# Minibinder design against a Pseudoalteromonas GNAT family acetyltransferase

Target: MNVERLEQIAIPLANKFYQAHNVRGRANKQDEVWVVKNPSIIAACRIQNRVDALFLSTLYVDEKWRGKGIAKQIILAALSQHTQPVFTFAYAHLEAFYQAIHFRCVDTLPEELAYMFKAYRQQGRDIIAMKYQA

Starting binder: QEELEENLENLTAEDLLYAAYGGFTVSEMVRLMRENGYEHLIPEYLALAAEAKEKGEFRFYDDDF

Backbone model:
């Protein structure tokens, strides 16, 4: 099992993985993309640079590989590379999962993320804003 | 063996079509292939991309994004 950050040329492989599993999000050319391979991609997430903060999103673990701590592994590997604040928008039913990997609910967001959060809430998404607490 | 697992054999021209979902243009993908040792994939990639565009597959963008 191999956790790695994809080179830019390899980002299409993450999008092939997301497409195959009907994940709504896609990795963009500017994103920092992390995957777990065994031997092909079985999990992926991305970190977006949002001017005043980093934004963790689009986390997916293949159903066959769930319950093995892979999501925690990939997230902690990605976060270990950064000293900037890292945020995520978690669906409410996933709050406990993110708390177990050291995210905490926050009332205040950096400007761009606050705008994004309001927009997603207006779309009816049941999400909470969380911040990684090293 | 780790070197072989990072080898060119793991990327195909068909895989690279999925770049379109990430906002890569065709010209950007050609540049990346040249920069990363995948020049041999360029002819097939261009043919597949042209075919996919005709069929309305993937979301290809011109360099005007």
């Amino acid at each position: 099992m191999n956790v790695e950050r994809l080179e830019q040329i390899a980002i299409p492989l993450a999008n092939k993985f997301y497409q195959a599993h009907n994940v709504r999000g896609r990795a963009n050319k500017q994103d920092e993309v992390w995957v777990v391979k065994n031997p092909s991609i079985i999990a992926a997430c991305r970190i977006q640079n949002r001017v005043d903060a980093l934004f963790l999103s689009t986390l997916y673990v293949d159903e066959k590989w769930r319950g093995k701590g892979i999501a925690k592994q990939i997230i902690l590997a990605a976060l270990s590379q950064h000293t900037q604040p890292v945020f995520t928008f978690a669906y409410a039913h996933l709050e406990a999962f993110y708390q177990a990997i050291h995210f905490r609910c926050v009332d205040t967001l950096p400007e761009e993320l606050a705008y994004m959060f309001k927009a997603y809430r207006q779309q009816g998404r049941d999400i909470i804003a969380m911040k990684y607490q090293a | 063996q780790e070197e072989l697992e990072e080898n060119l054999e793991n990327l195909t021209a068909e895989d690279l079509l999925y770049a379109a979902y990430g906002g890569f243009t065709v010209s950007e993908m050609v540049r990346l292939m040249r920069e990363n040792g995948y020049e041999h994939l360029i002819p097939e990639y261009l043919a597949l991309a042209a075919e996919a565009k005709e069929k309305g597959e993937f979301r290809f963008y011109d360099d005007d994004f």

All structures here were computed, and every effect on binding is a judgment drawn from a modelled interface, not a measurement.

## Round 1: L16->A, Y18->R, A19->G, F24->S

Binder L16 rested on target I9, Y18 on P12, N15, K16 and Q19, A19 on P12, and F24 on Q8, I11 and K29. Honestly, the mutant looked like a large step backward in predicted binding. It could not be placed reliably, probably because so much nonpolar surface was removed. The starting design remained the template, the best design so far and the basis for the next round.

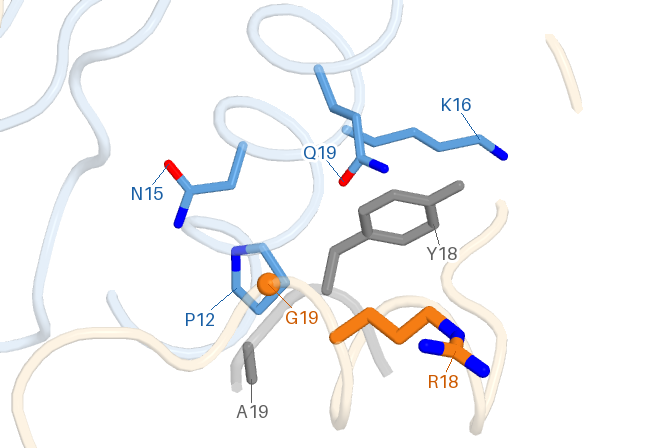
Y18->R and A19->G near target P12, N15, K16 and Q19, with old side chains gray, new ones orange and target residues blue. Throughout, dashed lines are the polar contacts of just the one model drawn; some don't hold up in repeat predictions, and the text doesn't count them.

## Round 2: Y21->L, G22->N, N36->I, Y38->L

Binder Y21 touched target N15, Q19 and R26, G22 made a backbone hydrogen bond with K29, and N36 and Y38 met I9. The predicted effect on target binding was severe impairment, so the template stayed. No dependable pose emerged. Glycine allows backbone angles that other residues resist, so replacing G22 may have strained the link to K29.

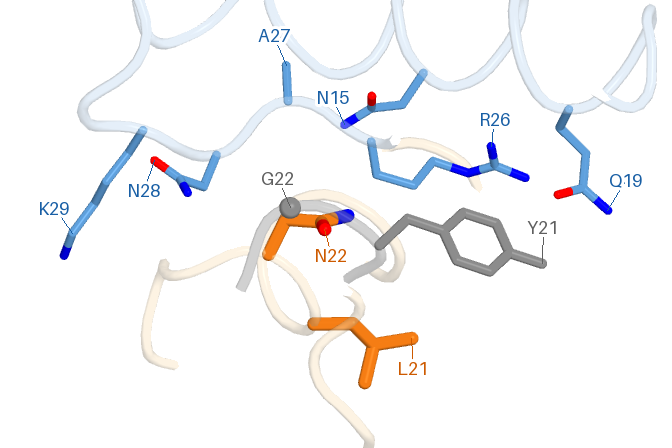
G22->N and Y21->L near target N15, Q19 and R26 through K29.

## Round 3: Q1->N, G22->E, F24->W, L46->K

Binder G22 and F24 both engaged target K29, with F24 also covering Q8 and I11; Q1 and L46 had no stable contact. The mutant's predicted affinity trailed the template's by far, and it was dropped. E22 lost the backbone bond and only grazed target N28, W24 lost I11, and Y21 lost N15. The segment around position 22 had probably shifted.

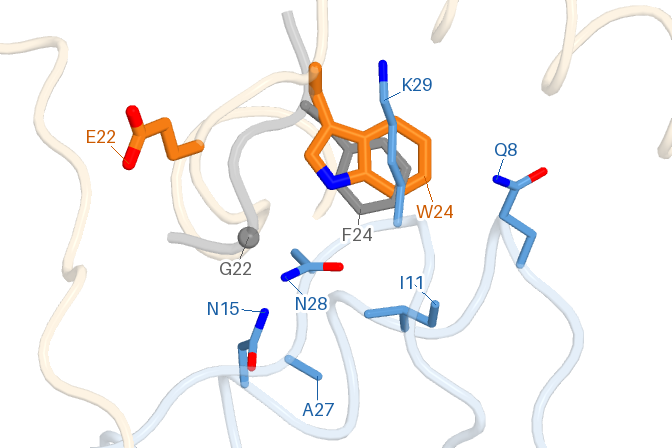
F24->W and G22->E near target Q8, I11, N28 and K29.

## Round 4: N10->M, D15->Y, A19->E, F24->H

Binder D15 touched target L13 and formed a salt bridge with K16. A19 met P12, F24 covered Q8, I11 and K29, and N10 had no steady partner. Of the two designs, the template was predicted to bind far better, and it stayed. The mutant's placement was uncertain, perhaps because it gave up a charge pair and put polar groups against nonpolar P12 and I11.

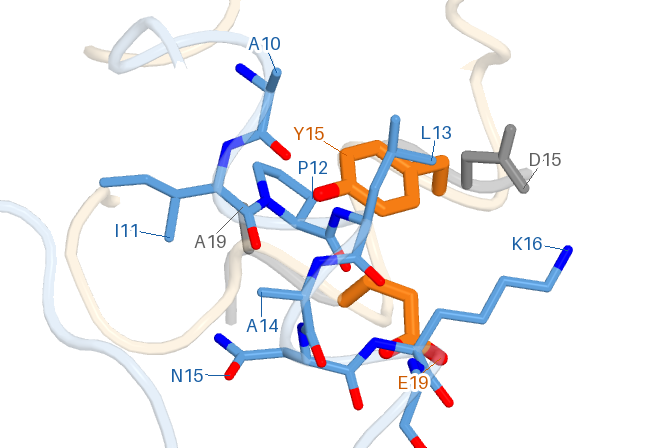
D15->Y and A19->E, overlaid on the template's pose, near target P12, L13 and K16.

## Round 5: F24->L, E28->G

Binder F24 lay against target Q8, I11 and K29, while E28 formed a salt bridge with that lysine. Honestly, this pair looked like a major setback in the prediction, and it was discarded. No convincing complex formed. Both mutations plausibly weakened the hold on K29, and glycine may also have loosened the binder's third helix.

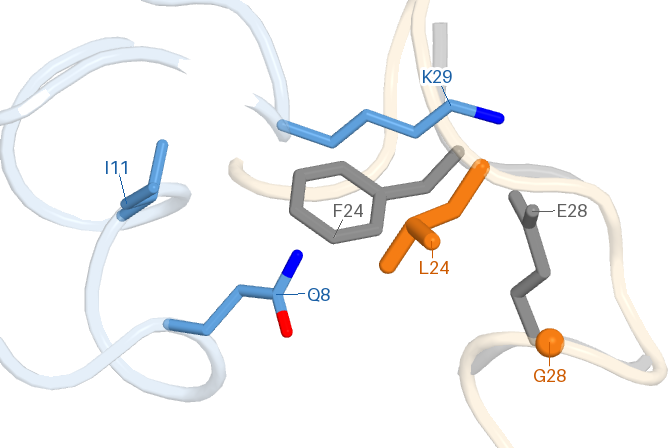
F24->L and E28->G, overlaid on the template's pose, near target Q8, I11 and K29.

## Round 6: Y21->E, G22->E, F24->W, D62->P

Binder Y21 met target N15, Q19 and R26, G22 and F24 flanked K29, and D62 had no lasting contact. The computed verdict was a large impairment, leaving the template unchanged. The binder found no reliable position. As in round 3, G22->E and F24->W came together, so their effects could not be separated.

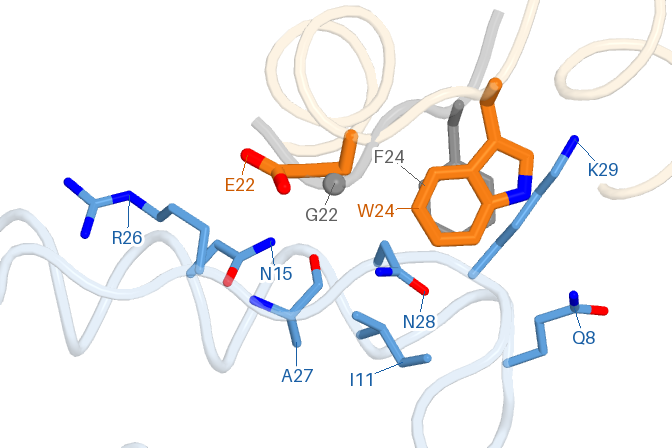
F24->W and G22->E near target Q8, I11 and R26 through K29.

## Round 7: Y21->D, N36->T

Binder Y21 lay against target N15, Q19 and R26, and N36 against I9. The mutant's predicted affinity exceeded the template's, and it became the new template. D21 gave up Q19 but kept its other partners and formed a salt bridge with R26. T36 stayed on I9, which binder L11 now reached too. The charge pair was an appealing explanation, although threonine's methyl group may also have suited I9.

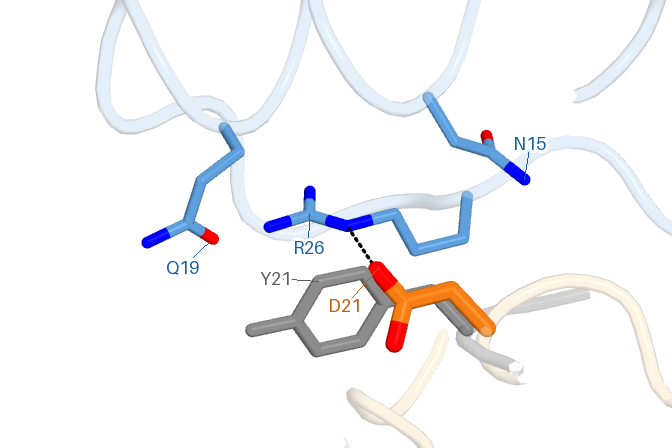
Y21->D near target N15, Q19 and R26.

## Round 8: L8->M, G22->H, L32->I, Y61->L

Binder G22 bonded to the backbone of target K29, and L32 touched Q8 and I9; binder L8 and Y61 had no steady contacts. Between template and mutant, the prediction strongly favored the template, which was retained. The pose was unresolved. Histidine may have crowded the space beside K29, and beta-branched isoleucine may have fitted the helix less well.

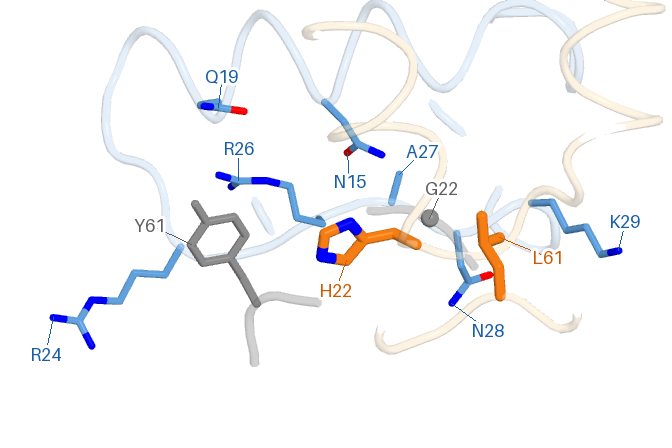
G22->H and Y61->L, shown with target N15, Q19 and R26 through K29.

## Round 9: E5->T, L11->M, F24->W, Y38->L

Binder L11 touched target I9 and L13, F24 covered Q8, I11 and K29, Y38 met I9, and E5 had no steady partner. Honestly, the mutant looked like an improvement in predicted binding, and it took over as template.

M11 added target A10, W24 added P12, L38 kept I9, and T5 brushed E7. Binder N7 gained hydrogen bonds to target E4 and E7 and contact with L13. A19 drew back from P12, and E28 lay less closely against K29 but kept its salt bridge. Broader nonpolar coverage and the new bonds probably helped. Tryptophan was evidently acceptable here, casting more suspicion on G22->E in rounds 3 and 6.

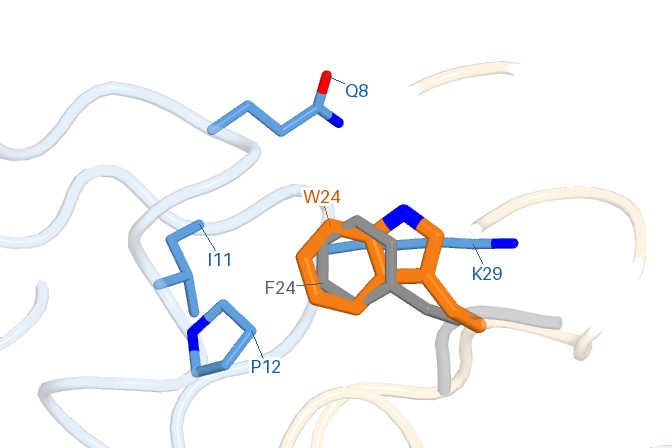
F24->W near target Q8, I11, P12 and K29.

## Round 10: E3->D, Y18->F, D21->S, G23->E

Binder Y18 spanned target P12, N15, K16 and Q19, D21 paired with R26, and G23 hydrogen-bonded through its backbone to K29; E3 had no stable contact. The predicted effect on binding was heavy impairment, and the template held. No trustworthy pose appeared. Losing the tyrosine hydroxyl, the charge pair or the loop's flexibility could each have contributed.

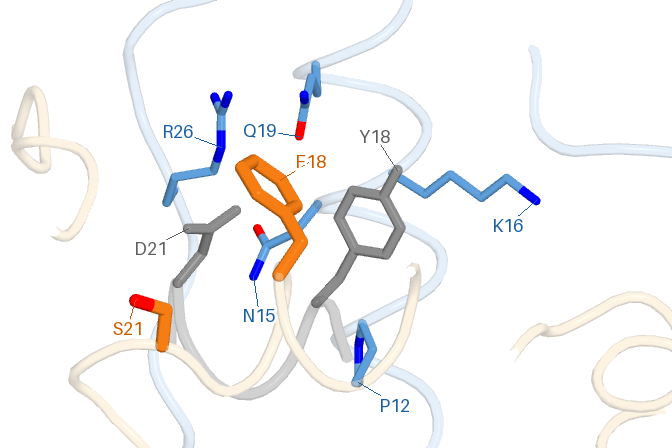
Y18->F and D21->S near target P12, N15, K16, Q19 and R26.

## Round 11: L8->Q, E9->R, A47->R, Y61->P

Binder L8 by now touched target I9, whereas binder E9, A47 and Y61 made no steady contact. The mutant's predicted affinity surpassed the template's, so all these mutations were carried forward. Binder Q8 kept I9, the other new residues still lacked partners, and N7 settled against target E7 and A10. These small shifts did not clearly explain the gain; an effect on the binder's fold or charge was possible.

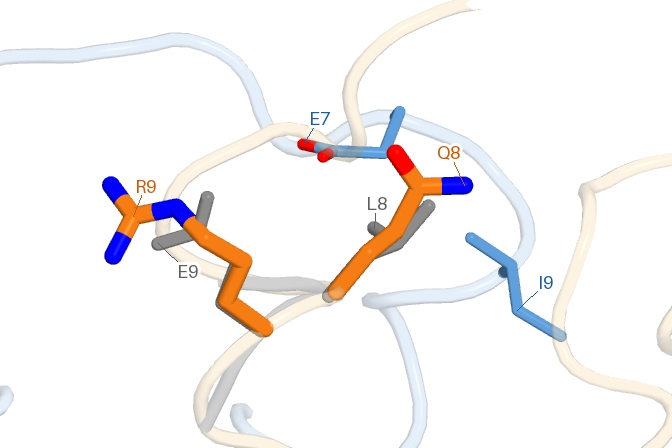
Binder L8->Q and E9->R, shown with target E7 and I9.

## Round 12: D21->W, G22->Y

Binder D21 touched target N15 and paired with R26, while G22 bonded to the backbone of K29. Of the two designs, the template was by far the better predicted binder, and it stayed. W21 lay against target Q19 and R26, and Y22 hydrogen-bonded to the R26 backbone while touching A27 and N28. However, the salt bridge vanished, as did the bonds from positions 22 and 23 to K29. The added bulk apparently could not replace those polar anchors.

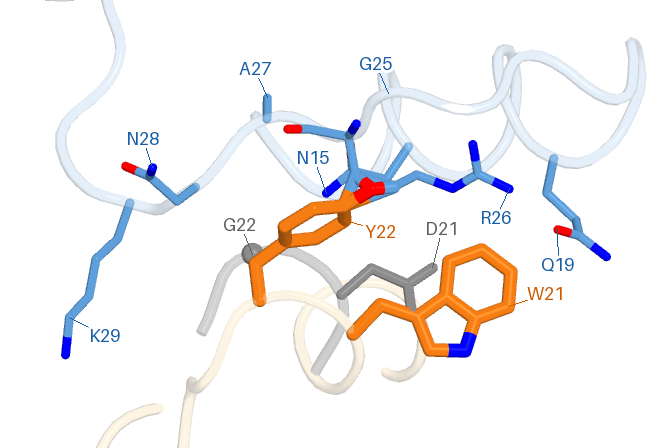
G22->Y and D21->W near target N15, Q19 and R26 through K29.

## Round 13: Y18->L, M29->Q

Binder Y18 spanned target P12, N15, K16 and Q19, and M29 rested on I9. Honestly, the mutant looked like a long step backward in modelled binding, and it was set aside. L18 reached only P12 and K16, and Q29 merely skimmed I9 and P12. Binder W24 traded P12 for N28, D21 lost N15, and N7 loosened from E7. Leucine probably covered too little of the target helix, and polar glutamine likely suited I9 poorly.

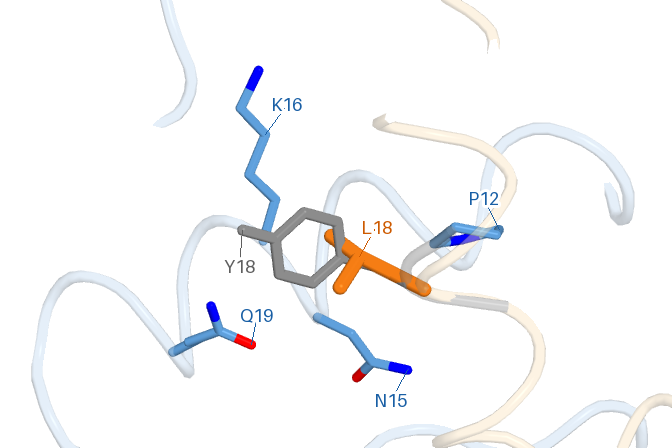
Y18->L near target P12, N15, K16 and Q19.

## Round 14: Y18->R, A19->R

Binder Y18 lay along the target helix from P12 to Q19, with A19 just brushing P12. The forecast for target binding was severe impairment, so the template remained. The mutant could not be positioned with confidence. The arginines may have been repelled by target K16, and neither offered an aromatic face to P12.

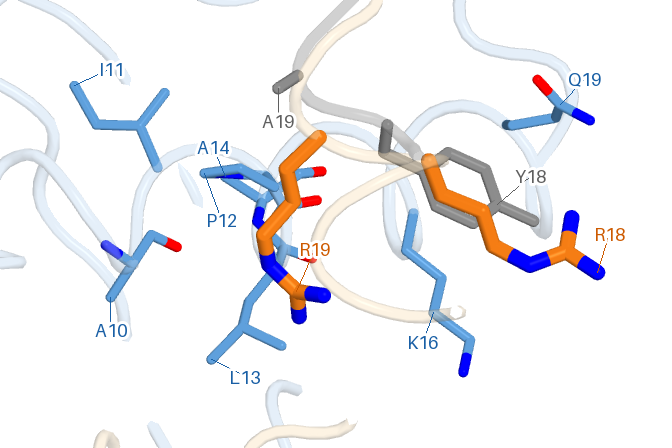
Y18->R and A19->R, overlaid on the template's pose, near target P12, K16 and Q19.

## Round 15: Q8->E, D21->Q, G23->F, L38->P

Binder Q8 and L38 touched target I9, D21 paired with R26, and the G23 backbone bonded to K29. The mutant's predicted affinity fell far short of the template's, and it was not kept. Its pose was indeterminate. Glutamine removed the charge facing R26, phenylalanine may have distorted the loop, and proline may have disturbed the fourth helix.

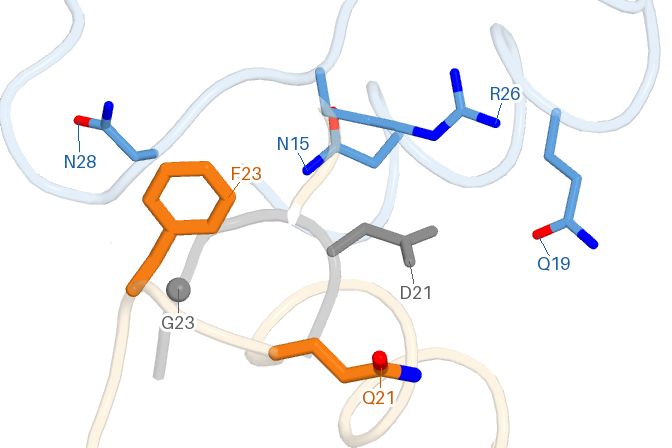
G23->F and D21->Q near target N15, Q19, R26 and N28.

## Round 16: Y18->W, D21->N, E28->M, L38->R

Binder D21 and E28 formed salt bridges with target R26 and K29 respectively, Y18 covered P12, N15, K16 and Q19, and L38 met I9. Of the pair, the template was expected to bind much better, and it stayed. No reliable complex emerged, plausibly because acidic partners were neutralized while a charge was placed beside nonpolar I9.

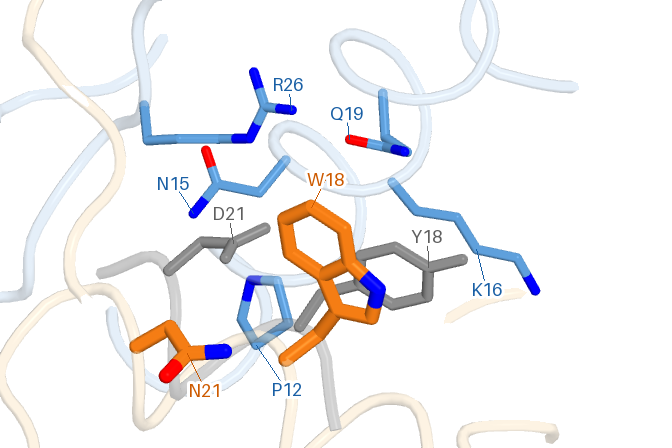
Y18->W and D21->N near target P12, N15, K16, Q19 and R26.

## Round 17: T5->S, D21->E, G22->E, T36->N

Binder T5 now touched and hydrogen-bonded to target E7, D21 paired with R26, G22 bonded to K29, and T36 met I9. Honestly, the prediction made this look like a big step backward, and the template stood. S5 kept the hydrogen bond and N36 kept I9, but E21 had no steady contact. E22 lay against target R26, A27 and N28 without the K29 bond, W24 lost target Q8, and N7 loosened from E7. Keeping an acid at 21 was not enough, perhaps because it was longer or because its neighbor had moved the backbone.

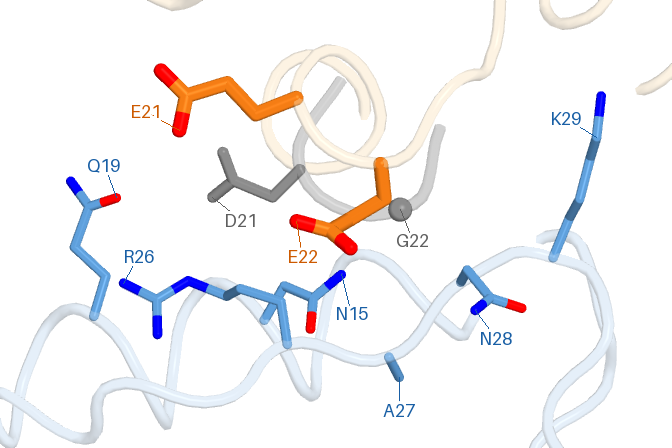
G22->E and D21->E near target N15, Q19 and R26 through K29.

## Round 18: D15->G, Y18->F, A19->E, M33->A

Binder D15 touched target L13 and paired with K16, Y18 spanned P12 to Q19, A19 grazed P12, and M33 grazed I9. The computed effect on binding was a large impairment, and the mutant was dropped. It had no settled pose. Glycine removed the salt bridge and may have destabilized the helix carrying position 18.

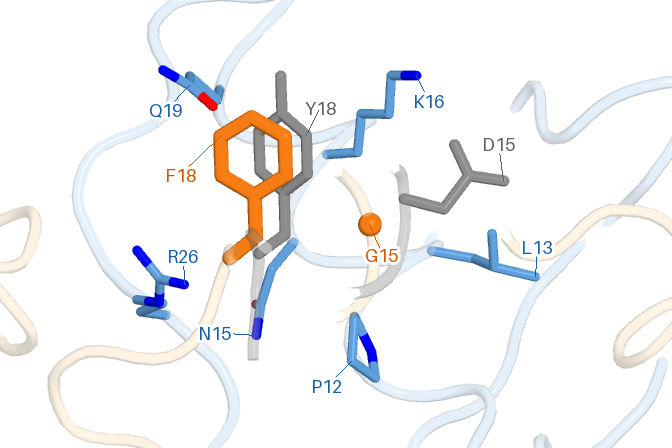
Y18->F and D15->G near target P12, L13, N15, K16 and Q19.

## The final design

The best design came from round 11 and combined the mutations of rounds 7, 9 and 11. It was predicted to bind far better than the starting design, with a confidently modelled interface.

Final binder: QEELTENQRNMTAEDLLYAADGGWTVSEMVRLMRETGLEHLIPEYLRLAAEAKEKGEFRFPDDDF

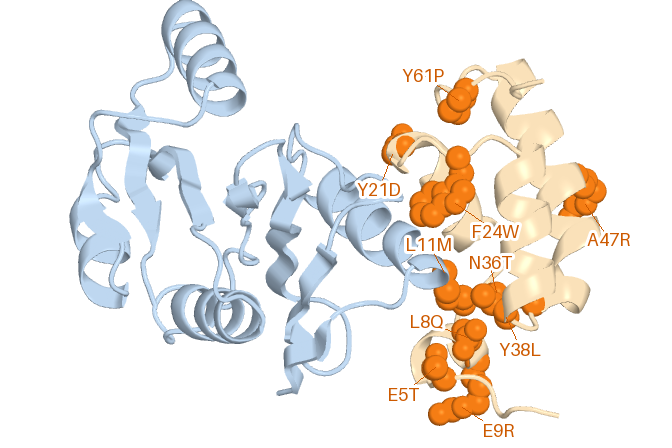
The final complex, with the target pale blue, the binder pale orange and side chains that differ from the start as orange spheres.

## What the target wants

The predictions favored largely nonpolar cover over target I9, supplied by binder M11, L16, M29, L32 and L38 with help from Q8 and T36. They also favored aromatic rings along the same target helix: binder Y18 over P12, N15, K16 and Q19, and W24 over Q8, I11 and P12, reaching to K29.

Around this patch, the favored designs placed binder acids D15, D21 and E28 opposite target K16, R26 and K29. Binder G22 and G23 held K29 through backbone hydrogen bonds, while the small polar T5 and N7 bonded to target E7, with N7 also reaching E4 and K37.

The predictions argued against replacing either glycine, Y18 or A19, neutralizing the acids, or shrinking the ring at 24. Every round changed several residues, so these preferences were inferred from combinations and none was tested alone.